Student: Which surface of the target does this minibinder cover?

Tutor: The target is a beta/gamma crystallin 'Greek key' domain-containing protein from Onygenales. The binder covers a strand, the loop following it and several nearby loops, a surface mixing hydrophobic and charged side chains. All structures and binding outcomes here come from computation, not measurement.

Student: These are the starting sequences.

Target: MKLATLMTLVLASASLSSAWHLQLYKDQNYKGKIHDRKGTLGQPCRNLEAKNKNQVESMHWDSGHWVTECRVRLYNAENCAGNSMANSGYGSWHLPAFSKKAKNKVNSYRVDCGLH

Binder: DDAAIEALASGLLTFIYHSRNPEAISLAYNVLRVIDAYYDAEQRLEERDDPNGPEAQAERQRQRELVDEIERLFQIFLSAARAAGISVEPFFQ

Folding the sequences together gives this model.
Amino acid sequence: MKLATLMTLVLASASLSSAWHLQLYKDQNYKGKIHDRKGTLGQPCRNLEAKNKNQVESMHWDSGHWVTECRVRLYNAENCAGNSMANSGYGSWHLPAFSKKAKNKVNSYRVDCGLH
Amino acid sequence: DDAAIEALASGLLTFIYHSRNPEAISLAYNVLRVIDAYYDAEQRLEERDDPNGPEAQAERQRQRELVDEIERLFQIFLSAARAAGISVEPFFQ
């Protein structure tokens, strides 16, 4: 078996996580999904739909491809105004419950990637 | 379909990381931007209550158009990389 064949198999496995992925849930423990987005590049500020603002109690975050080093930043204000109230850092983030300061406070978010 | 798009995205990101050619890099970013628009359309389609309604059908049409645009922009990227003497095969198979 050639090295290129093994590299192809490894790349196929890596390609399953090439996009960042944000899942926001209305209830704790990942129940009641209200937002689900993914991408390969940074995403400018996005406001949650009006019915979903201030409703988020749990989330999954997958930072995606190693090249981009993407992070999600969560805001209480619309239009990502002011300081973010939470920042994922680099890597996966699994929050079955938000802290009191962040619970039911998310109104907007952005995705920032280091390569961009 | 999704597996092919994910592989394409991974190859483009890896190419951007290693390349020093600004035109090829710019064209690679253009493909990734359309891939991200495709993902947005996919998620809007998944949010529809009626999967056979006119809004869902519009999103499917949008996705078909975006796939065509991905293919078109990728060929432009390939043409530019090959004209610059860049081997792209290590990034795409």
């Amino acid at each position: 078996m050639k090295l290129a064949t093994l590299m192809t198999l490894v790349l196929a496995s890596a390609s399953l996580s090439s996009a960042w992925h944000l899942q926001l849930y209305k209830d704790q423990n990942y129940k009641g999904k209200i937002h689900d987005r993914k991408g390969t590049l940074g995403q400018p500020c996005r406001n949650l739909e009006a019915k979903n603002k201030n409703q988020v109690e749990s989330m999954h975050w997958d930072s995606g491809h190693w090249v981009t080093e993407c992070r999600v930043r969560l805001y209480n204000a619309e239009n990502c105004a002011g300081n973010s109230m939470a920042n994922s850092g680099y890597g996966s983030w699994h929050l079955p419950a938000f802290s009191k300061k962040a619970k039911n406070k998310v109104n907007s978010y952005r995705v920032d990637c280091g390569l961009h | 379909d999704d597996a092919a798009i994910e592989a394409l995205a991974s190859g483009l990101l890896t190419f951007i990381y290693h390349s020093r050619n600004p035109e090829a890099i710019s064209l690679a970013y253009n493909v990734l931007r359309v891939i991200d628009a495709y993902y947005d359309a996919e998620q809007r389609l998944e949010e529809r209550d009626d999967p056979n309604g006119p809004e869902a059908q519009a999103e499917r049409q949008r996705q078909r158009e975006l796939v065509d645009e991905i293919e078109r922009l990728f060929q432009i990227f390939l043409s530019a990389a090959r004209a610059a003497g860049i081997s792209v095969e290590p990034f795409f198979q």

Each round mutates the parent sequence, the best binder so far, and is compared with it. What does Ile70Met do in the third helix?

Tutor: The modelled interface is essentially unchanged. Neither side chain makes steady contact with the target, and the parent sequence stays.

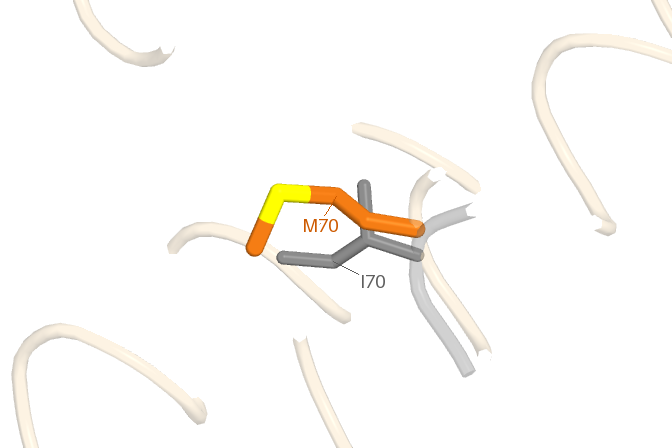
Binder mutation Ile70Met, with no target residue near enough to draw; close-ups show old side chains in gray, new ones in orange and target residues in blue. Dashes in these pictures mark polar contacts in a single prediction; some don't hold up in repeat predictions, and the text doesn't count them.

Student: And Glu6Asp, in the first helix?

Tutor: The modelled interaction is about as strong, so we keep glutamate. The shorter aspartate retains a backbone hydrogen bond with target Ser18 but loses another hydrogen bond to it and the salt bridge to target Lys38. Those appear dispensable.

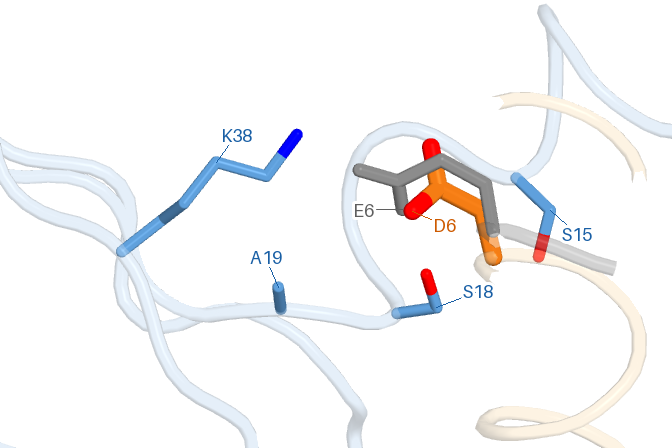
Glu6Asp beside target Ser18, Ala19 and Lys38.

Student: What about Ala7Thr in the first helix with Tyr29Glu in the second?

Tutor: The modelled interaction gets weaker, and both are dropped. Thr7 gains contact with target Val10, but Glu29 only grazes target Leu41, where tyrosine rested, and binder Leu13 loses target Val67. A charge probably suits that leucine less than a ring does, though the mutations' effects cannot be separated.

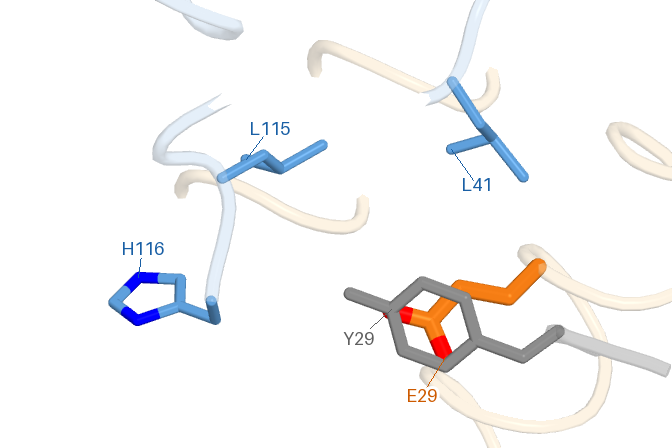
Tyr29Glu with target Leu41, Leu115 and His116.

Student: How do Arg33Asp and Asp36Leu fare in the second helix?

Tutor: The modelled interface deteriorates sharply, leaving no reliable binding pose, so the pair is discarded. Binder Arg33 only brushed target Leu41. Binder Asp36, however, lay against target Gly39 and Thr40, hydrogen bonding to Thr40 and to the backbone of both Thr40 and Leu41. Leucine's side chain cannot make those bonds, which is the likeliest explanation, although the charge reversal at 33 may contribute.

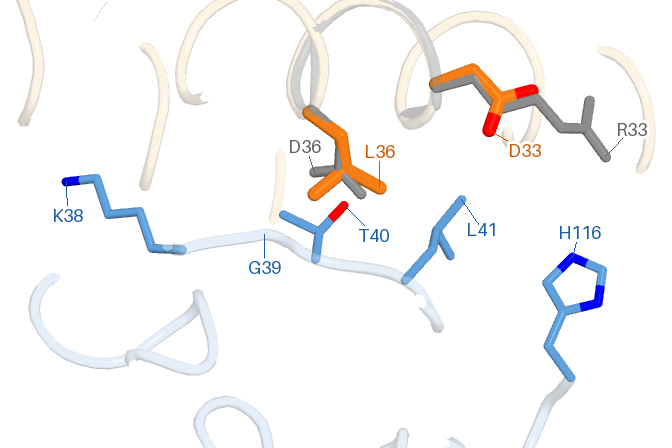
Arg33Asp and Asp36Leu laid onto the earlier pose, near target Gly39, Thr40 and Leu41.

Student: Suppose Glu6Asp is paired with Gln63Leu in the third helix?

Tutor: The strength of the modelled interaction hardly moves, although the pose shifts. Asp6 again keeps only the backbone hydrogen bond with target Ser18, and binder position 63 has no steady contact either way. Neither is kept.

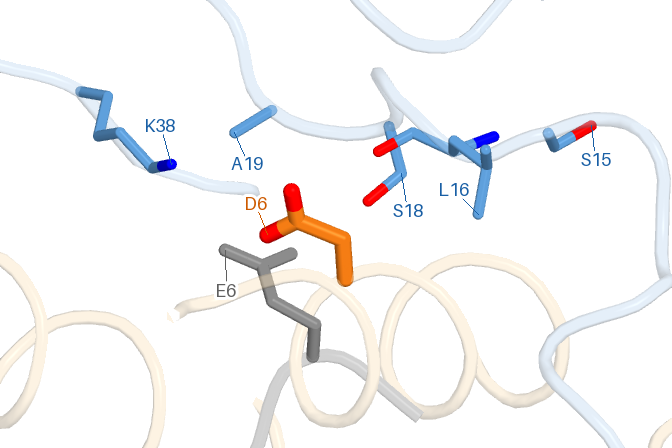
Glu6Asp among target Ser15, Leu16, Ser18 and Lys38.

Student: What comes of Tyr29Phe with Leu73Lys, in the second and third helices?

Tutor: The modelled interface improves, and both enter the parent sequence. Phe29 retains the tyrosine's contact with target Leu41 and adds target Leu115. A ring without the hydroxyl may fit these leucines better. Binder position 73 has no steady contact before or after, but since the mutations come together, phenylalanine cannot take sole credit.

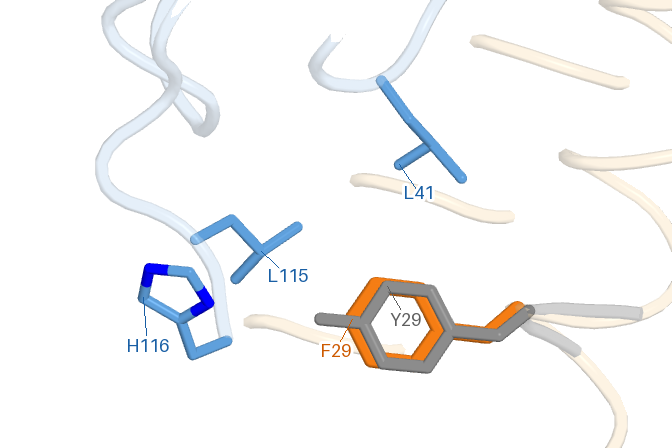
Tyr29Phe beside target Leu41, Leu115 and His116.

Student: What does the loop mutation Ser87Asp do?

Tutor: It leaves the modelled interaction much as it was. Neither residue engages the target, and serine stays.

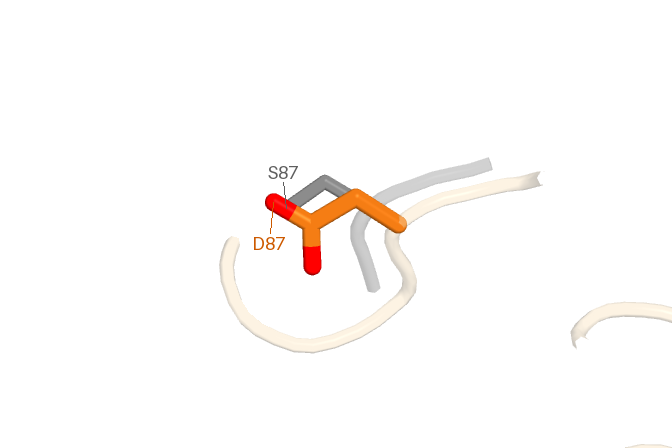
Ser87Asp, with no target residue close enough to show.

Student: And Val31Ile with Glu46Asp, both in the second helix?

Tutor: There is no real change in the modelled interface. Both substitutions are conservative, and neither position has a steady target partner in this round. The parent sequence stands.

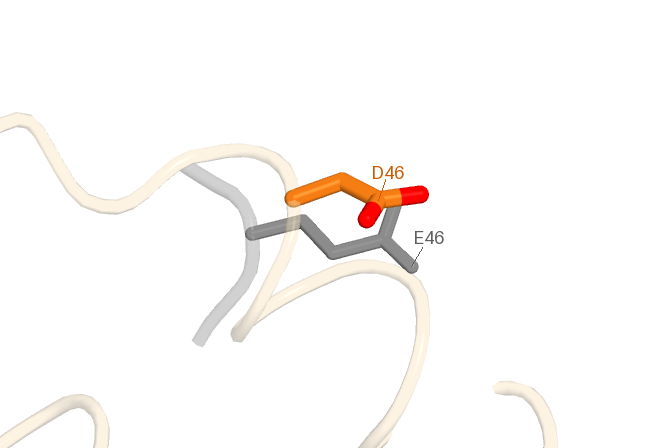
Glu46Asp, with no target residue within drawing range.

Student: How about Tyr17Ser in the first helix?

Tutor: That weakens the modelled interaction, so tyrosine remains. Its ring lies against target Trp66 and Val67, whereas serine touches only Val67. A large aromatic side chain is probably useful for reaching the tryptophan and covering its nonpolar surface.

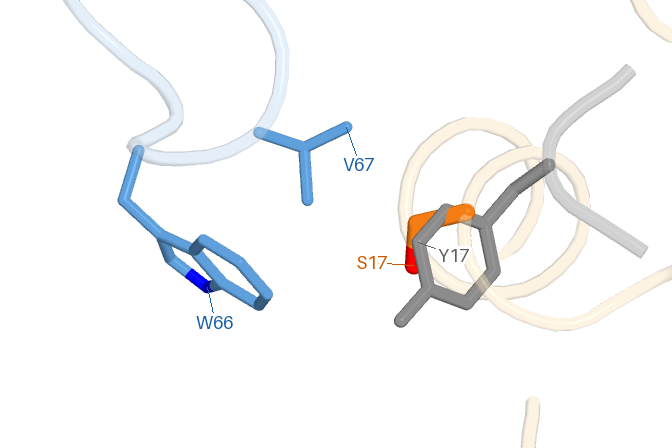
Tyr17Ser next to target Trp66 and Val67.

Student: What happens with Phe91Tyr, in the binder's tail?

Tutor: The modelled interface holds level. Neither ring makes lasting contact with the target, and the mutation is left behind.

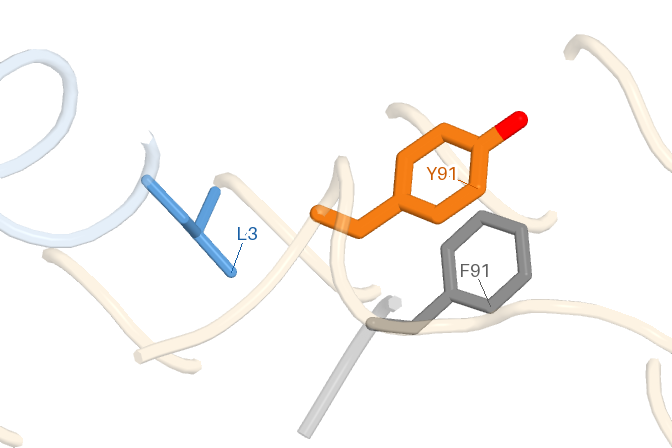
Phe91Tyr near target Leu3.

Student: And Glu42Met in the second helix?

Tutor: The modelled interaction is neither stronger nor weaker to any clear degree. Glutamate only skims target Lys38 and methionine finds no steady partner, so little seems at stake. We keep glutamate.

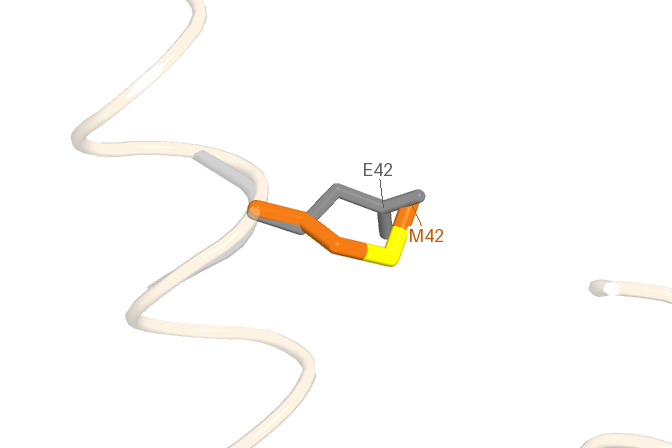
Glu42Met, with the old binder laid onto the new pose and no target residue near enough to draw.

Student: What is the effect of Leu13Ala in the first helix?

Tutor: The modelled interaction becomes much weaker, and leucine stays. It nestles against target His65, Val67 and Thr68, which alanine's methyl group scarcely reaches. Hydrogen bonds appear from binder Thr14 to target His65 and from binder Gln43 to the backbone of target Asp36, but they do not compensate. This single mutation suggests that hydrophobic bulk here is central to the interface.

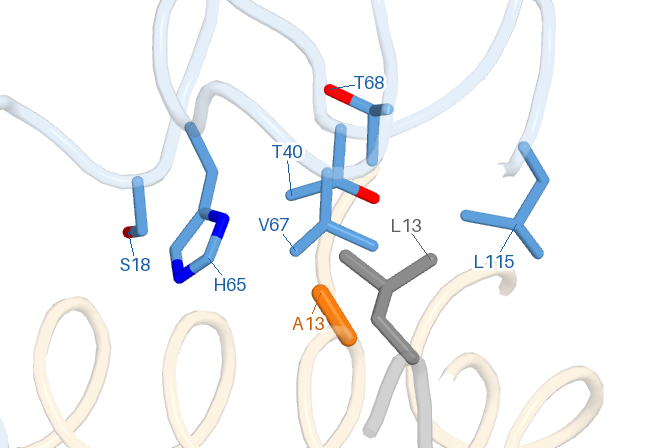
Leu13Ala amid target His65, Val67 and Thr68.

Student: What about Tyr39Leu in the second helix?

Tutor: The modelled interface comes out about the same. Tyrosine contacts target Ala19 and Lys38, while leucine contacts target Lys38 and Gly39. Either seems to provide enough packing, and the parent sequence keeps tyrosine.

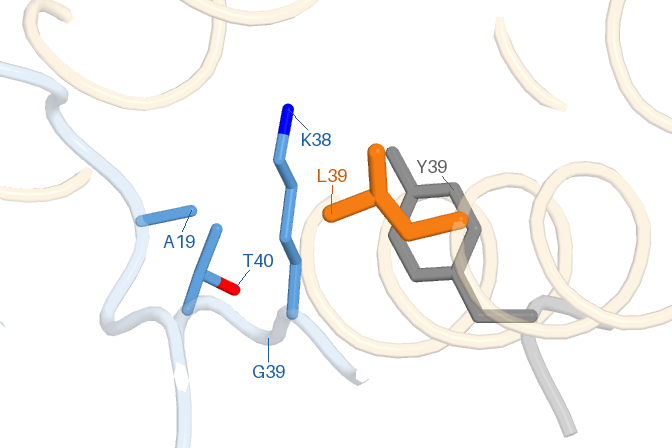
Tyr39Leu with target Ala19, Lys38 and Gly39.

Student: And Gln43Gly, a turn further along?

Tutor: The modelled interaction gets stronger, so glycine joins the parent sequence. Glutamine sat against target Asp36 and Arg37, and glycine hardly touches them, so the contacts do not explain the gain. Removing the side chain might relieve crowding, but that is a guess.

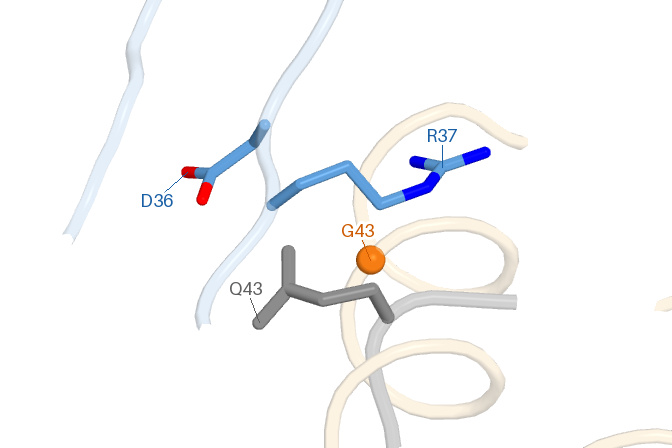
Gln43Gly opposite target Asp36 and Arg37.

Student: What does Arg44Glu do in the same helix?

Tutor: It improves the modelled interface and is carried forward. The binder's arginine made only glancing contact with target Arg37, a like charge. Glutamate rests against that residue and forms salt bridges with it and target Arg46, while binder Asp49 gains one with target Lys51. The complementary charges presumably outweigh having the negative target Glu49 nearby.

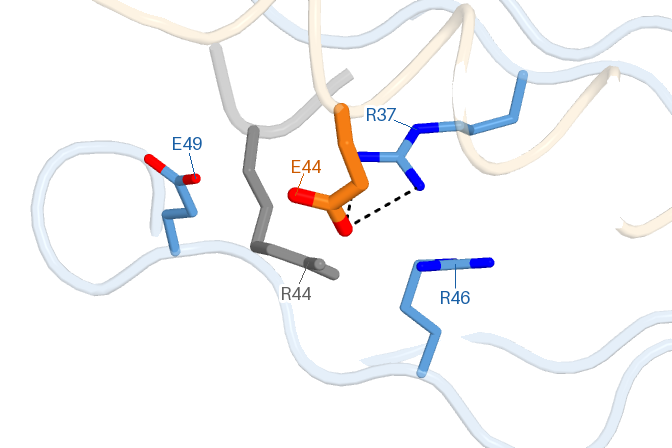
Arg44Glu with target Arg37, Arg46 and Glu49.

Student: How does Asp68Ala fare in the third helix?

Tutor: The modelled interaction is practically unaltered. Alanine gives up only a faint contact with target Met1, and it is not adopted.

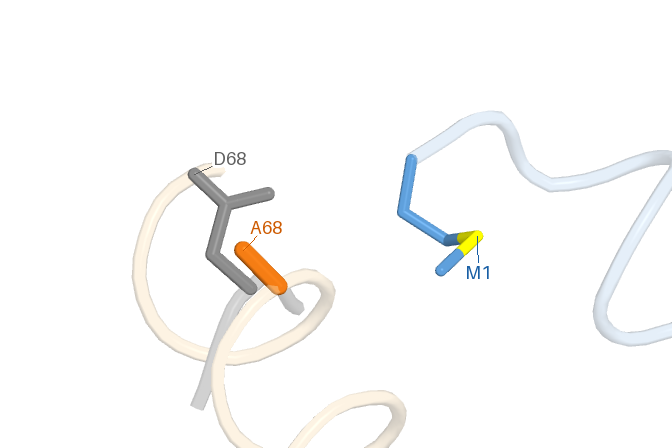
Asp68Ala near target Met1.

Student: And Glu71Ala, also in that helix?

Tutor: No appreciable difference shows in the modelled interface. The glutamate's hydrogen bond to the backbone of target Lys2 disappears, so it seems to contribute little. The parent sequence is retained.

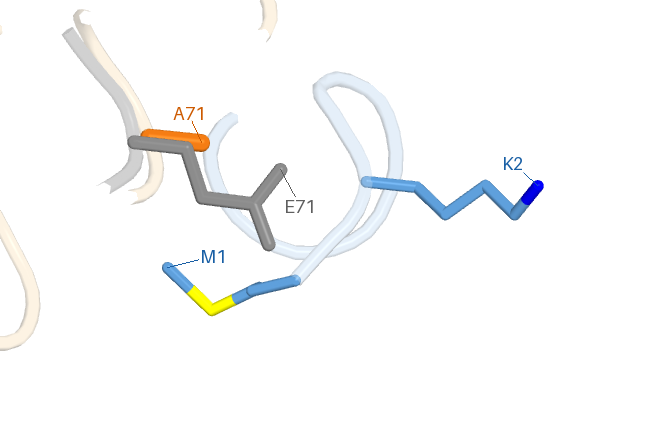
Glu71Ala beside target Met1 and Lys2.

Student: Which design is best overall?

Tutor: The one carrying Tyr29Phe, Leu73Lys, Gln43Gly and Arg44Glu. Its modelled interaction is far stronger than the starting design's, and the interface is predicted with confidence.

Final binder: DDAAIEALASGLLTFIYHSRNPEAISLAFNVLRVIDAYYDAEGELEERDDPNGPEAQAERQRQRELVDEIERKFQIFLSAARAAGISVEPFFQ

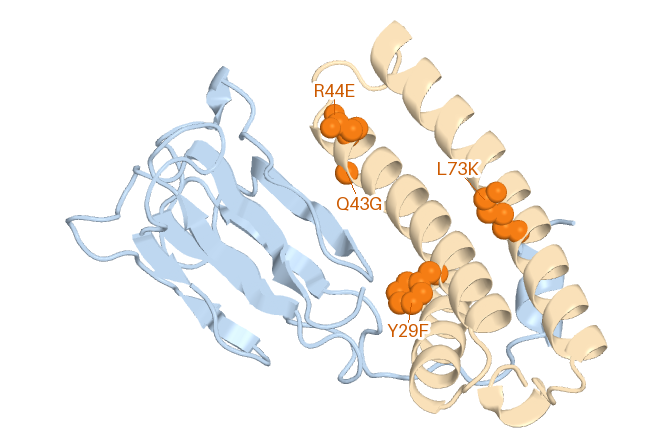
The final complex, with the target in pale blue, the binder in pale orange and side chains differing from the start as orange spheres.

Student: So what does this target want from a binder?

Tutor: The predictions favor a bulky hydrophobic residue at binder position 13, against target His65, Val67 and Thr68, and a large aromatic one at 17, against target Trp66 and Val67. Binder Asp36 looks worth preserving for its hydrogen bonds to target Thr40 and Leu41, and Phe29 for its packing against target Leu41 and Leu115, though both inferences rest on paired mutations.

They also favor acidic side chains facing target Arg37 and Arg46, as binder Glu44 does alongside Asp40, and glycine over glutamine at binder position 43. Binder position 6 accepts either acid, 39 accepts tyrosine or leucine, and mutations confined to the third helix make little difference.

The changes to avoid, by these predictions, are shrinking binder residues 13 or 17, putting arginine back at 44 and, less certainly, placing a charge at 29 or replacing the aspartate at 36 with a hydrophobic side chain.